The target is a PsbP C-terminal domain-containing protein from Flavobacteriaceae, possibly a single domain of it. Its binding site is a largely hydrophobic face of β-strands, bordered by a helix and loops that also offer polar groups.

Target sequence: MKLTLIVLAFLLSATTVQAQEWEVYKNETLEFRAAYPDTPEKTVQKVSTAVGELDMHMIMYAPSSGDDNAVYSVIRSDYPKGQFEGADSEMYTKVLDGAVEGARSNLEGILIFDKTVTFNGFPGRNIKIEITGAYVYMNAILAYNTMFITQVICSTEKDNNTSIQKFLNSFDIIKIRGY

The starting design is a 64-residue minibinder: MDDEEASFFGFPPDDKLAAQLRRLLRRLERRYEEREENGDGDGDDADDFILLIFIPVLRFVLRR

A model of the two together, with the target as the first chain:
């Protein structure tokens, strides 16, 4: 019995389904790369804010079927450089605190965790927000005056699926500064 | 078929998430419209940026 079960488990491991190869998206102008399950769509939206018009660059993939998640997104927007002249770690922390609370309050959600992290030496936050029927995983990364937001949304039933961290861990900043 | 019949047939069990996200999107859009109507002085500049992120993300998710 036990030996038969061990052999069967080994045979099942030998027949493992091949993982679908994700597409690495690299954007030299926006200075990031990330792996998406399929080709993302690129859009730019101009938004009016108290500090002026900003460009919001959005690179997003929303699977039509057969995926555990509803969307994979990378968003970049640049604040005016004057907002960060003389900035220290306290100011970066305040901006990131605002982004986290803004995300929670606008989603009308519950903050499950909020971890202070660094991405390529830049300050960031790794958060999870629960909303009705879904989880929103988000990283906010502040590279000088550039805000990157990475995001995955899944239904409650699909929480902890392996694609969440596969996407979030694939994000990398190629070159912010270093002309 | 009219829009009500299409909506009835368009509610399979696997669309539960889409319905919940659409309700959230409508609330975010209403909040954004109210901010525009009030003009200045509401003091929610950090909320503006975050609100401006989630509206287009949800629209993208729901347009398919």
């Amino acid at each position: 019995m036990k030996l038969t079960l061990i052999v069967l488990a080994f045979l099942l491991s030998a027949t493992t389904v091949q993982a679908q190869e994700w597409e690495v998206y690299k954007n030299e102008t926006l200075e990031f790369r990330a792996a998406y399950p399929d080709t993302p769509e690129k859009t730019v939206q101009k938004v009016s804010t108290a500090v002026g018009e900003l460009d919001m660059h959005m690179i997003m993939y929303a699977p039509s079927s057969g995926d555990d998640n509803a969307v994979y997104s990378v968003i970049r927007s640049d604040y005016p450089k004057g907002q960060f002249e003389g900035a220290d770690s306290e100011m970066y922390t305040k901006v990131l605190d605002g982004a986290v609370e803004g995300a929670r309050s606008n989603l009308e959600g519950i903050l499950i965790f909020d971890k202070t992290v660094t991405f390529n030496g830049f300050p960031g936050r790794n958060i999870k927000i629960e909303i009705t029927g879904a989880y929103v995983y988000m990283n906010a990364i502040l590279a000088y005056n550039t805000m990157f937001i990475t995001q995955v949304i899944c239904s409650t039933e699909k929480d902890n699926n392996t694609s969440i961290q596969k996407f979030l861990n694939s994000f990398d900043i190629i070159k912010i500064r270093g002309y | 078929m009219d829009d009500e019949e299409a909506s009835f047939f368009g509610f399979p069990p696997d669309d539960k998430l889409a319905a919940q996200l659409r309700r959230l999107l409508r609330r975010l859009e209403r909040r954004y419209e109210e901010r525009e109507e009030n003009g200045d002085g509401d003091g929610d500049d950090a909320d503006d940026f975050i609100l401006l992120i989630f509206i287009p993300v949800l629209r993208f998710v729901l347009r398919r």

Every swap is made in the binder, on the running best, which is initially this starting design. All structures and binding effects here are computed, not measured.

In the binder's third helix, L52 rests on target V47, and F60 on target E41, M60, Y61 and A62. Is binding diminished in the L52I/F60R variant?

Prediction: Yes, diminished. No reliable bound structure emerges. Arginine may be a poor substitute for a broadly packed ring, though L52I could also contribute.

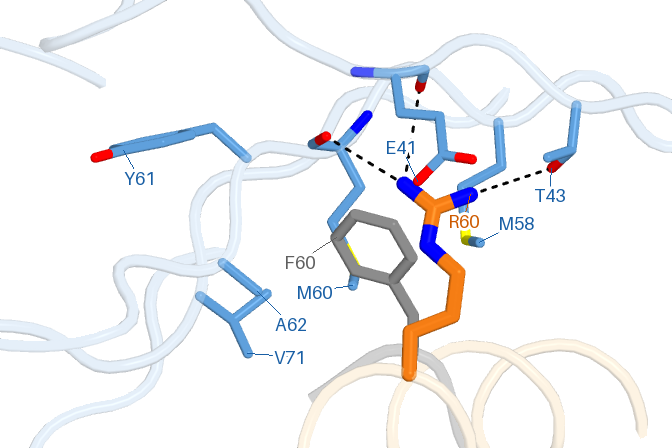
F60R near target E41, M60, Y61 and A62, with the old side chain gray, the new one orange and target residues blue. In every panel, a dashed line is a polar contact in that particular model; the discussion ignores those that don't recur across predictions.

Binder L24 lies against target L107, while L58 grazes target I153. I need a binder at least as good as the running best. Does L24N/L58R clear that bar?

Prediction: No, it falls short. Its placement is uncertain. Both swaps put polar groups beside hydrophobic target residues, a plausible cost.

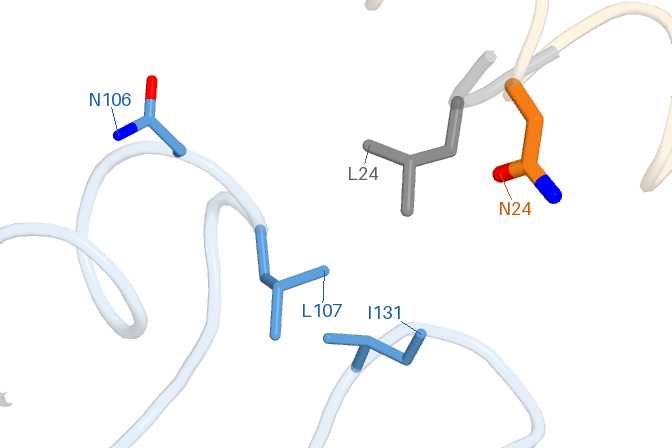
L24N, overlaid on the earlier design's pose, near target N106, L107 and I131.

Binder R31 hydrogen-bonds to target N106 and forms a salt bridge with target E108. F49 contacts target S77 and M147, and R64 brushes target S64. Does R31I/F49Q/R64Q retain less affinity than the running best?

Prediction: Yes, it retains less. The new contacts are unresolved, but isoleucine cannot make arginine's polar bonds, and glutamine probably packs less well than phenylalanine.

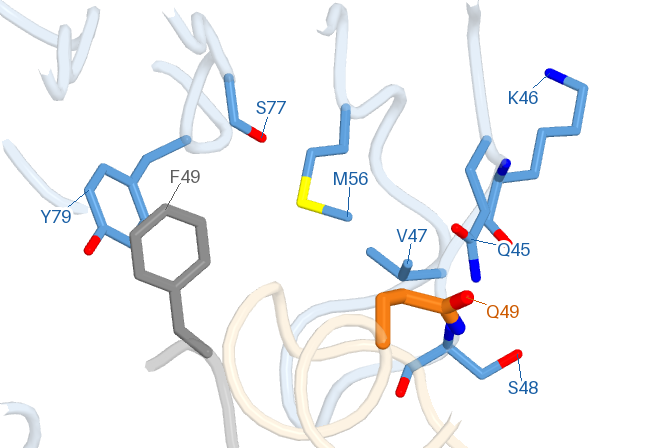
F49Q, overlaid on the earlier design's pose, near target V47, M56, S77 and Y79.

Binder Q20 touches target T132, F60 covers the patch around target M60, and R63 pairs with target E41. Is binding diminished by Q20Y/F60L/R63S?

Prediction: Yes, diminished. The binder finds no dependable position. Shrinking the ring to leucine and removing a salt bridge may together loosen its C-terminal end.

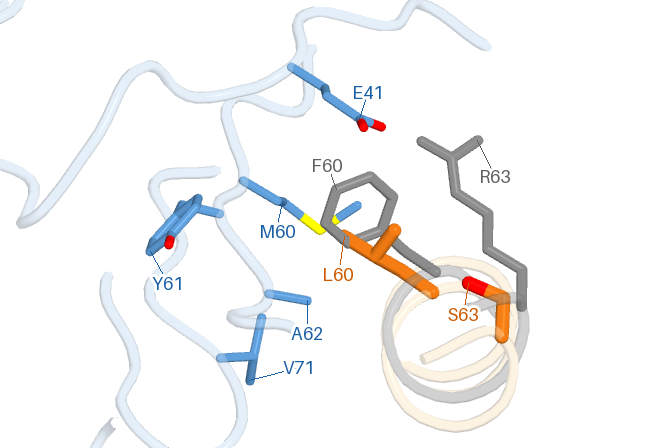
F60L and R63S near target E41, M60, Y61 and A62.

Binder L17 meets target S155, R27 pairs with target E108, and I53 nestles among target M56, I75 and I149. Is L17Y/R27M/I53R at least as good as the running best?

Prediction: No, it falls short. With no trustworthy complex to inspect, the suspects are a bulky charge on the hydrophobic strands and a lost salt bridge.

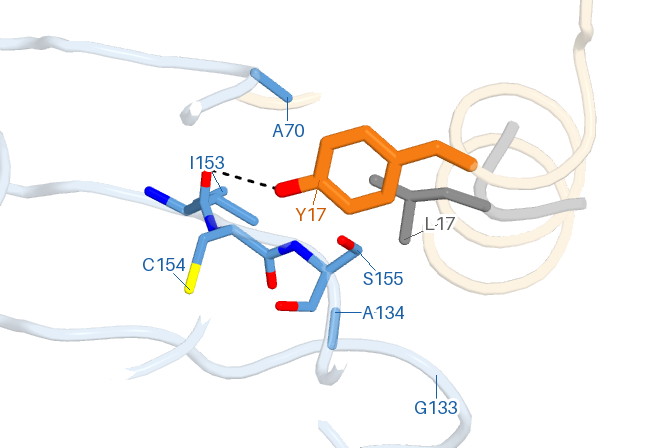
L17Y near target A134, I153 and S155.

Binder L21 just reaches target I131, and L51 leans on target N106. Does L21G/L51V retain less affinity than the running best?

Prediction: Yes, it retains less. How it would sit is unclear. Glycine and valine both favor helices less than leucine does, so the binder's own fold may suffer.

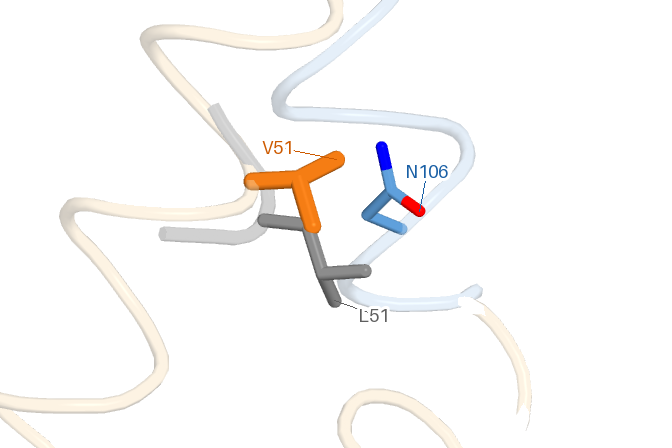
L51V beside target N106.

Binder L28 contacts target N106, L52 contacts target V47, and R64 skims target S64. Is binding diminished in the L28E/L52M/R64K variant?

Prediction: Yes, diminished. No clear binding mode appears. L28E changes the chemistry most and may introduce a poorly accommodated charge, but its effect is not isolated.

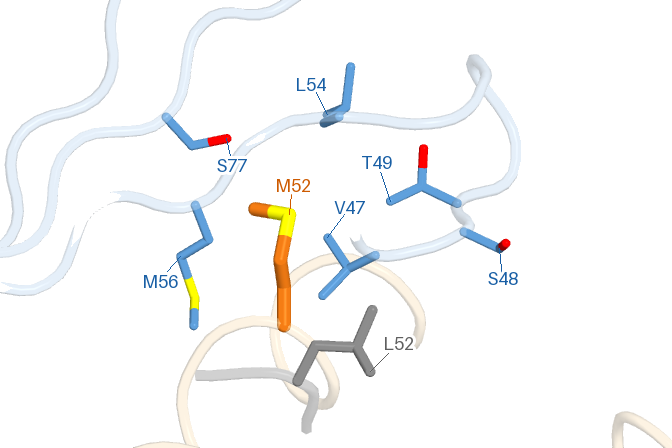
L52M near target V47, S48 and M56.

Binder D45, in a loop, grazes target A50, and V61 sits on target V71. I need to match the running best or better. Does D45Q/V61I clear that bar?

Prediction: Yes, and surpasses it. Binder Q45 contacts target V51 and hydrogen-bonds to target Q83, while the larger I61 spans target A70 and V71. Binder D47 also gains a hydrogen bond to the backbone of target G102. Extra reach at both ends of the third helix may explain the gain. Both swaps carry forward.

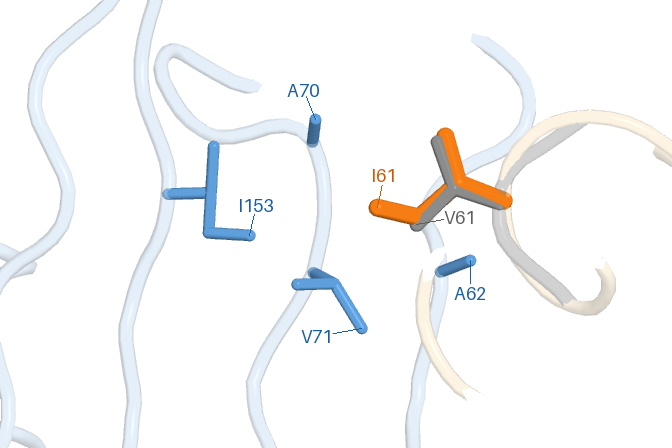
V61I near target A70, V71 and I153.

Binder L24 rests on target L107, and D47 now bonds to target G102. Does L24F/D47E retain less affinity than the running best?

Prediction: Yes, far less. No convincing complex forms. Both swaps keep their chemical class but add size, which may upset a close fit along the target helix.

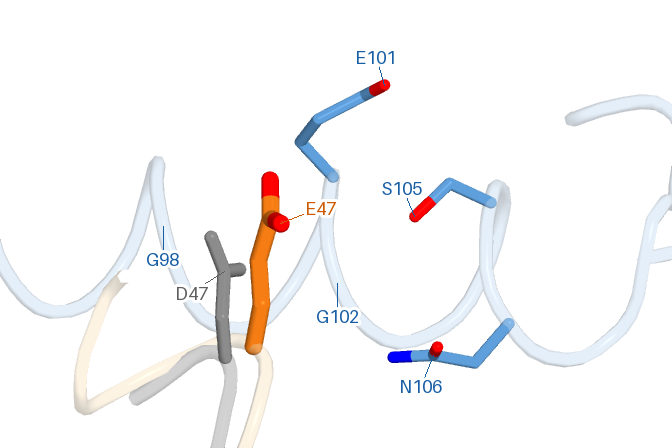
D47E near target G102, S105 and N106.

Binder L17 touches target S155, while I53 and F60 lie on the strands, around target I75 and M60 respectively. Is binding diminished by L17K/I53R/F60I?

Prediction: Yes, greatly diminished. The bound arrangement is uncertain. Arginine at 53 and loss of the ring at 60 again accompany a setback, though neither is tested alone.

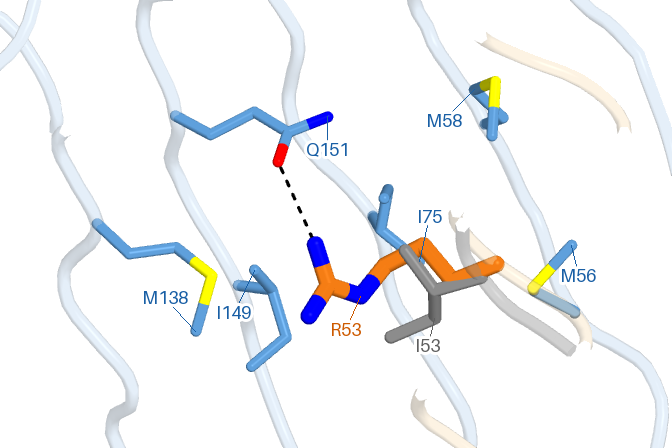
I53R among target M56, I75, I149 and Q151.

Binder L21 and D44 lightly touch target I131 and G98 respectively, and F49 meets target S77 and M147. Is L21R/D44L/F49I at least as good as the running best?

Prediction: No, it falls far short. There are no reliable contacts to explain why. Isoleucine's branching near the backbone may fit position 49 poorly, or R21 may bring charge too close to target I131.

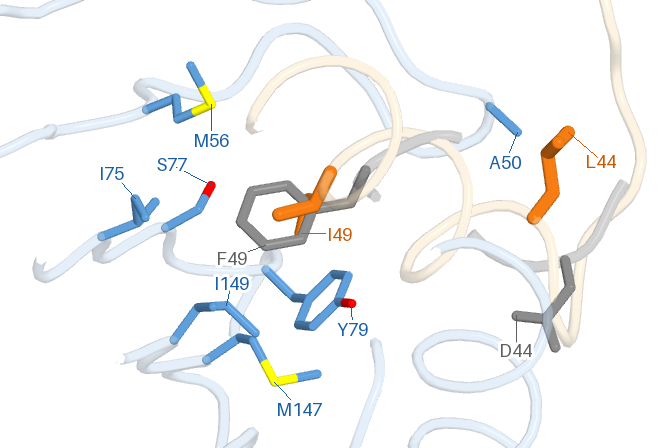
F49I and D44L with target A50, S77, Y79 and M147.

Binder F49 lies against target S77 and M147, and P56 against target M56 and M58. Does F49L/P56D retain less affinity than the running best?

Prediction: No, it retains about the same. L49 keeps target S77 but loses M147, while D56 keeps both methionine contacts and hydrogen-bonds to target Q45. Elsewhere, binder F54 gains target V136 and D47 loses its bond to target G102, among other shifts. Gains and losses seem to cancel, and neither swap is kept.

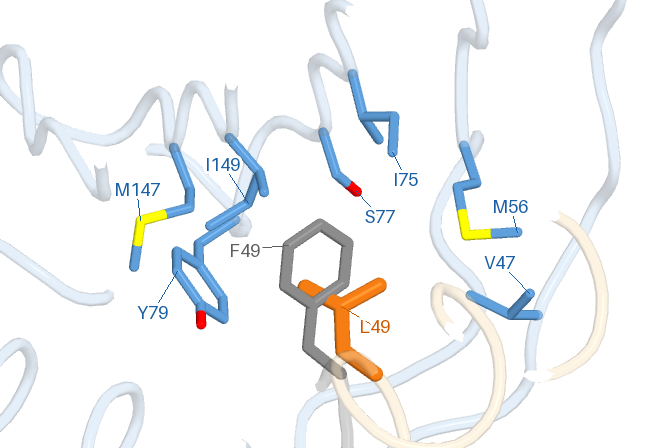
F49L near target S77, Y79 and M147.

Binder L28 and R31 both engage target N106, R31 also pairs with target E108, and I50 fits against target A99, G102 and A103. Is binding diminished by L28A/R31K/I50Q?

Prediction: Yes, sharply. The binder cannot be placed with confidence. All three swaps could weaken its hold on the target helix, whose alanine and glycine surface probably suits isoleucine better than glutamine.

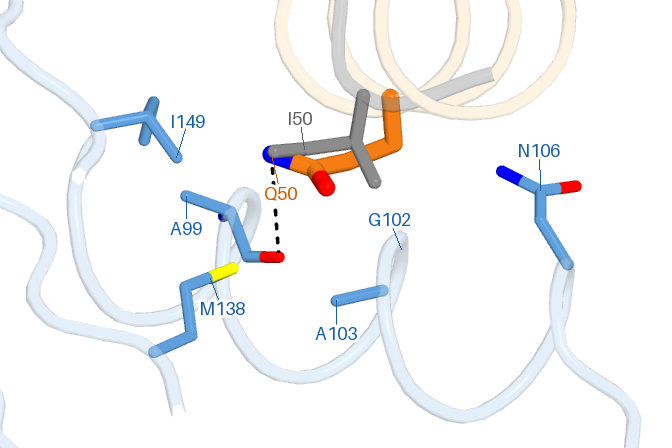
I50Q near target A99, G102 and A103.

Binder R27 forms a salt bridge with target E108, while D42 has no lasting target contact. I need something no weaker than the running best. Does R27E/D42E qualify?

Prediction: No, it falls far short. Although the geometry is unresolved, turning attraction to target E108 into repulsion is a likelier cause than the conservative loop swap.

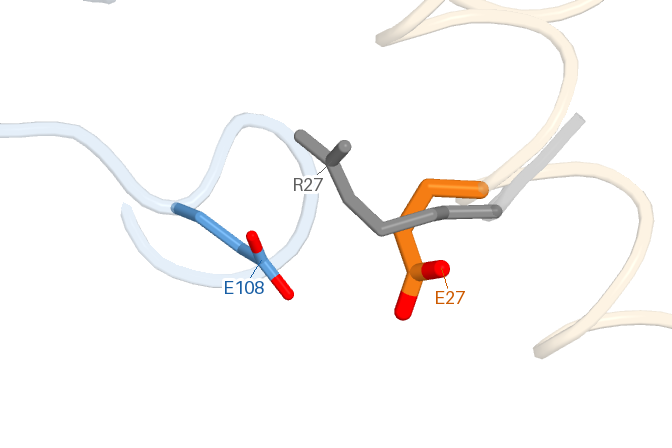
R27E beside target E108.

Binder D40 makes no consistent target contact, F49 touches target S77 and M147, and L51 touches target N106. Does D40F/F49L/L51T retain less affinity than the running best?

Prediction: No, it holds more. T51 keeps the contact with target N106 and adds a hydrogen bond to it. L49 reaches target S77, Y79 and M147, while F40 only brushes target S48 and T49. Threonine offers a hydroxyl that the earlier, similarly shaped valine lacks, which may help, though the credit cannot be divided. All three swaps carry forward.

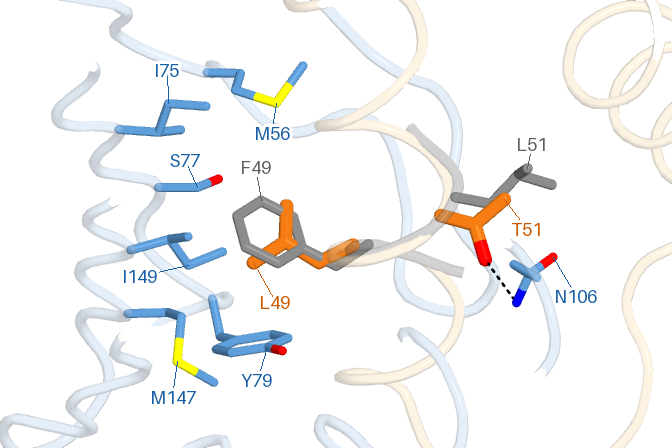
F49L and L51T with target S77, Y79, N106 and M147.

Binder I53 sits among target M56, I75 and I149, and L58 now has no persistent target contact. Is binding diminished in the I53N/L58F variant?

Prediction: No; it is enhanced. N53 keeps those neighbors and hydrogen-bonds to target Q151, while F58 reaches target L107 and I153. Binder Y32 gains a bond to the backbone of target S48, although R31 loses its salt bridge and its backbone bond. Unlike arginine, a small neutral amide with a partner seems to fit at 53, and the ring at 58 may fill unused space. Both swaps are kept.

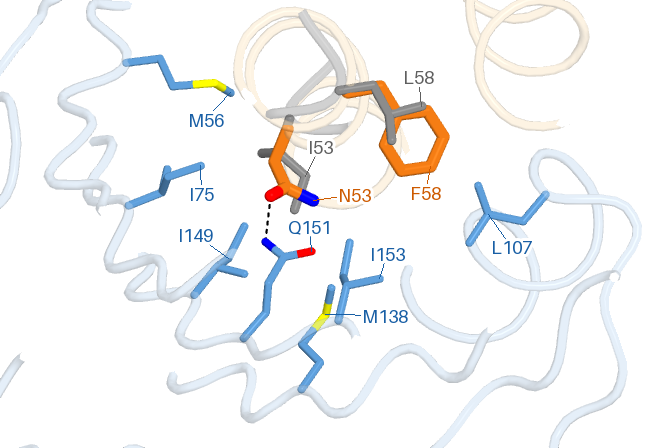
I53N and L58F with target L107, I149, Q151 and I153.

Binder L24 contacts target L107 and E108, A46 has no regular target partner, and P56 rests on target M58. Is L24Y/A46I/P56R at least as good as the running best?

Prediction: Yes, and it surpasses it. Y24 lies against target I131 and T132, hydrogen-bonding to the latter's backbone and side chain. I46 fits against target Y79, V95 and A99, and R56 bonds to target Q45 while still touching target M58. Added packing and polar bonds may both contribute. Tyrosine's hydroxyl could distinguish it from the earlier phenylalanine at 24, but the accompanying swaps differ. All three join the running best.

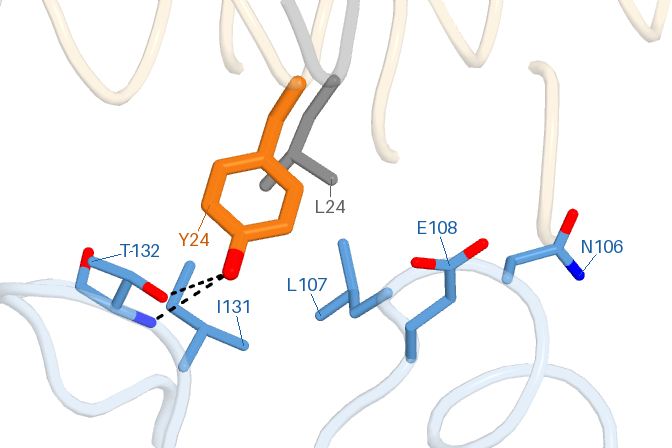
L24Y near target L107, I131 and T132.

Binder D47 now hydrogen-bonds to target N106, and R56 engages target Q45 and M58. Does D47S/R56T retain less affinity than the running best?

Prediction: No, it retains about the same. S47 scarcely reaches target N106, and T56 settles against target M56 and M58. The lost hydrogen bonds appear dispensable, or are offset by packing. The running best is unchanged.

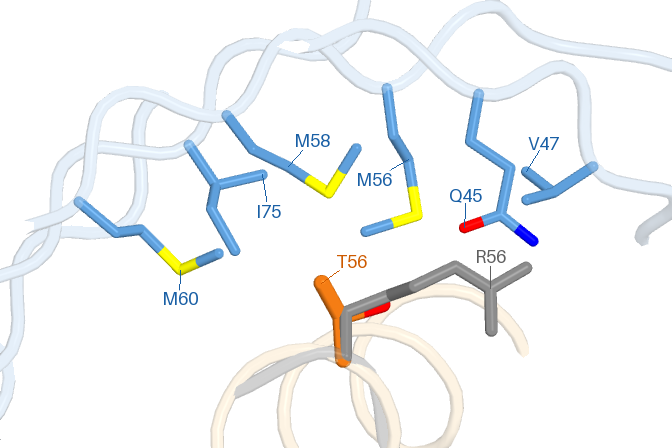
R56T near target Q45, M56 and M58.

The best design overall carries L24Y/D40F/D45Q/A46I/F49L/L51T/I53N/P56R/L58F/V61I. It is predicted to bind far better than the start, with a confidently modelled interface.

Final sequence: MDDEEASFFGFPPDDKLAAQLRRYLRRLERRYEEREENGFGDGDQIDDLITLNFIRVFRFILRR

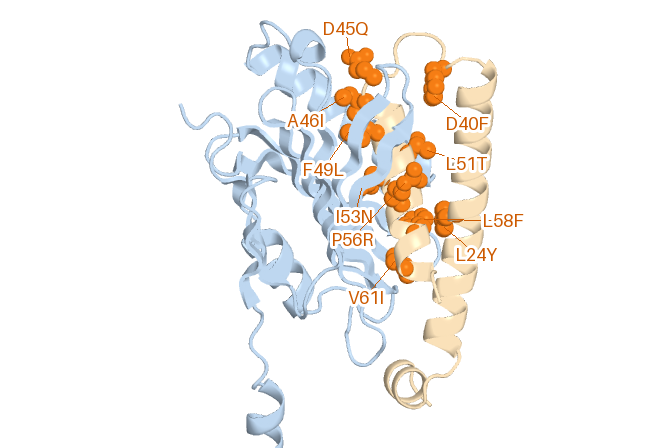
The whole final complex, with the target pale blue, the binder pale orange and side chains that differ from the start as orange spheres.

The predictions favor a binder whose third helix lays hydrophobic side chains across the target's strands and neighboring helix. Aliphatic I46, L49 and I50 cover the region around target Y79, M147 and A99, with L52 on target V47, and V57 and I61 on target V71. Aromatic F54 and F58 meet target L107, and F60 covers the patch around target M60.

They favor polar groups where a partner is within reach: binder Y24 at target T132, T51 and R31 at target N106, and N53 at target Q151. Positive charges at binder 27 and 63 complement target E108 and E41 respectively. Binder position 56 appears tolerant, accommodating proline, aspartate, arginine or threonine.

They disfavor designs with a negative charge at binder 27, arginine at 53 or 58, glutamine at 49 or 50, or loss of F60 or the leucines at 21 and 28. Because every design combines swaps, these preferences for single positions remain inferences.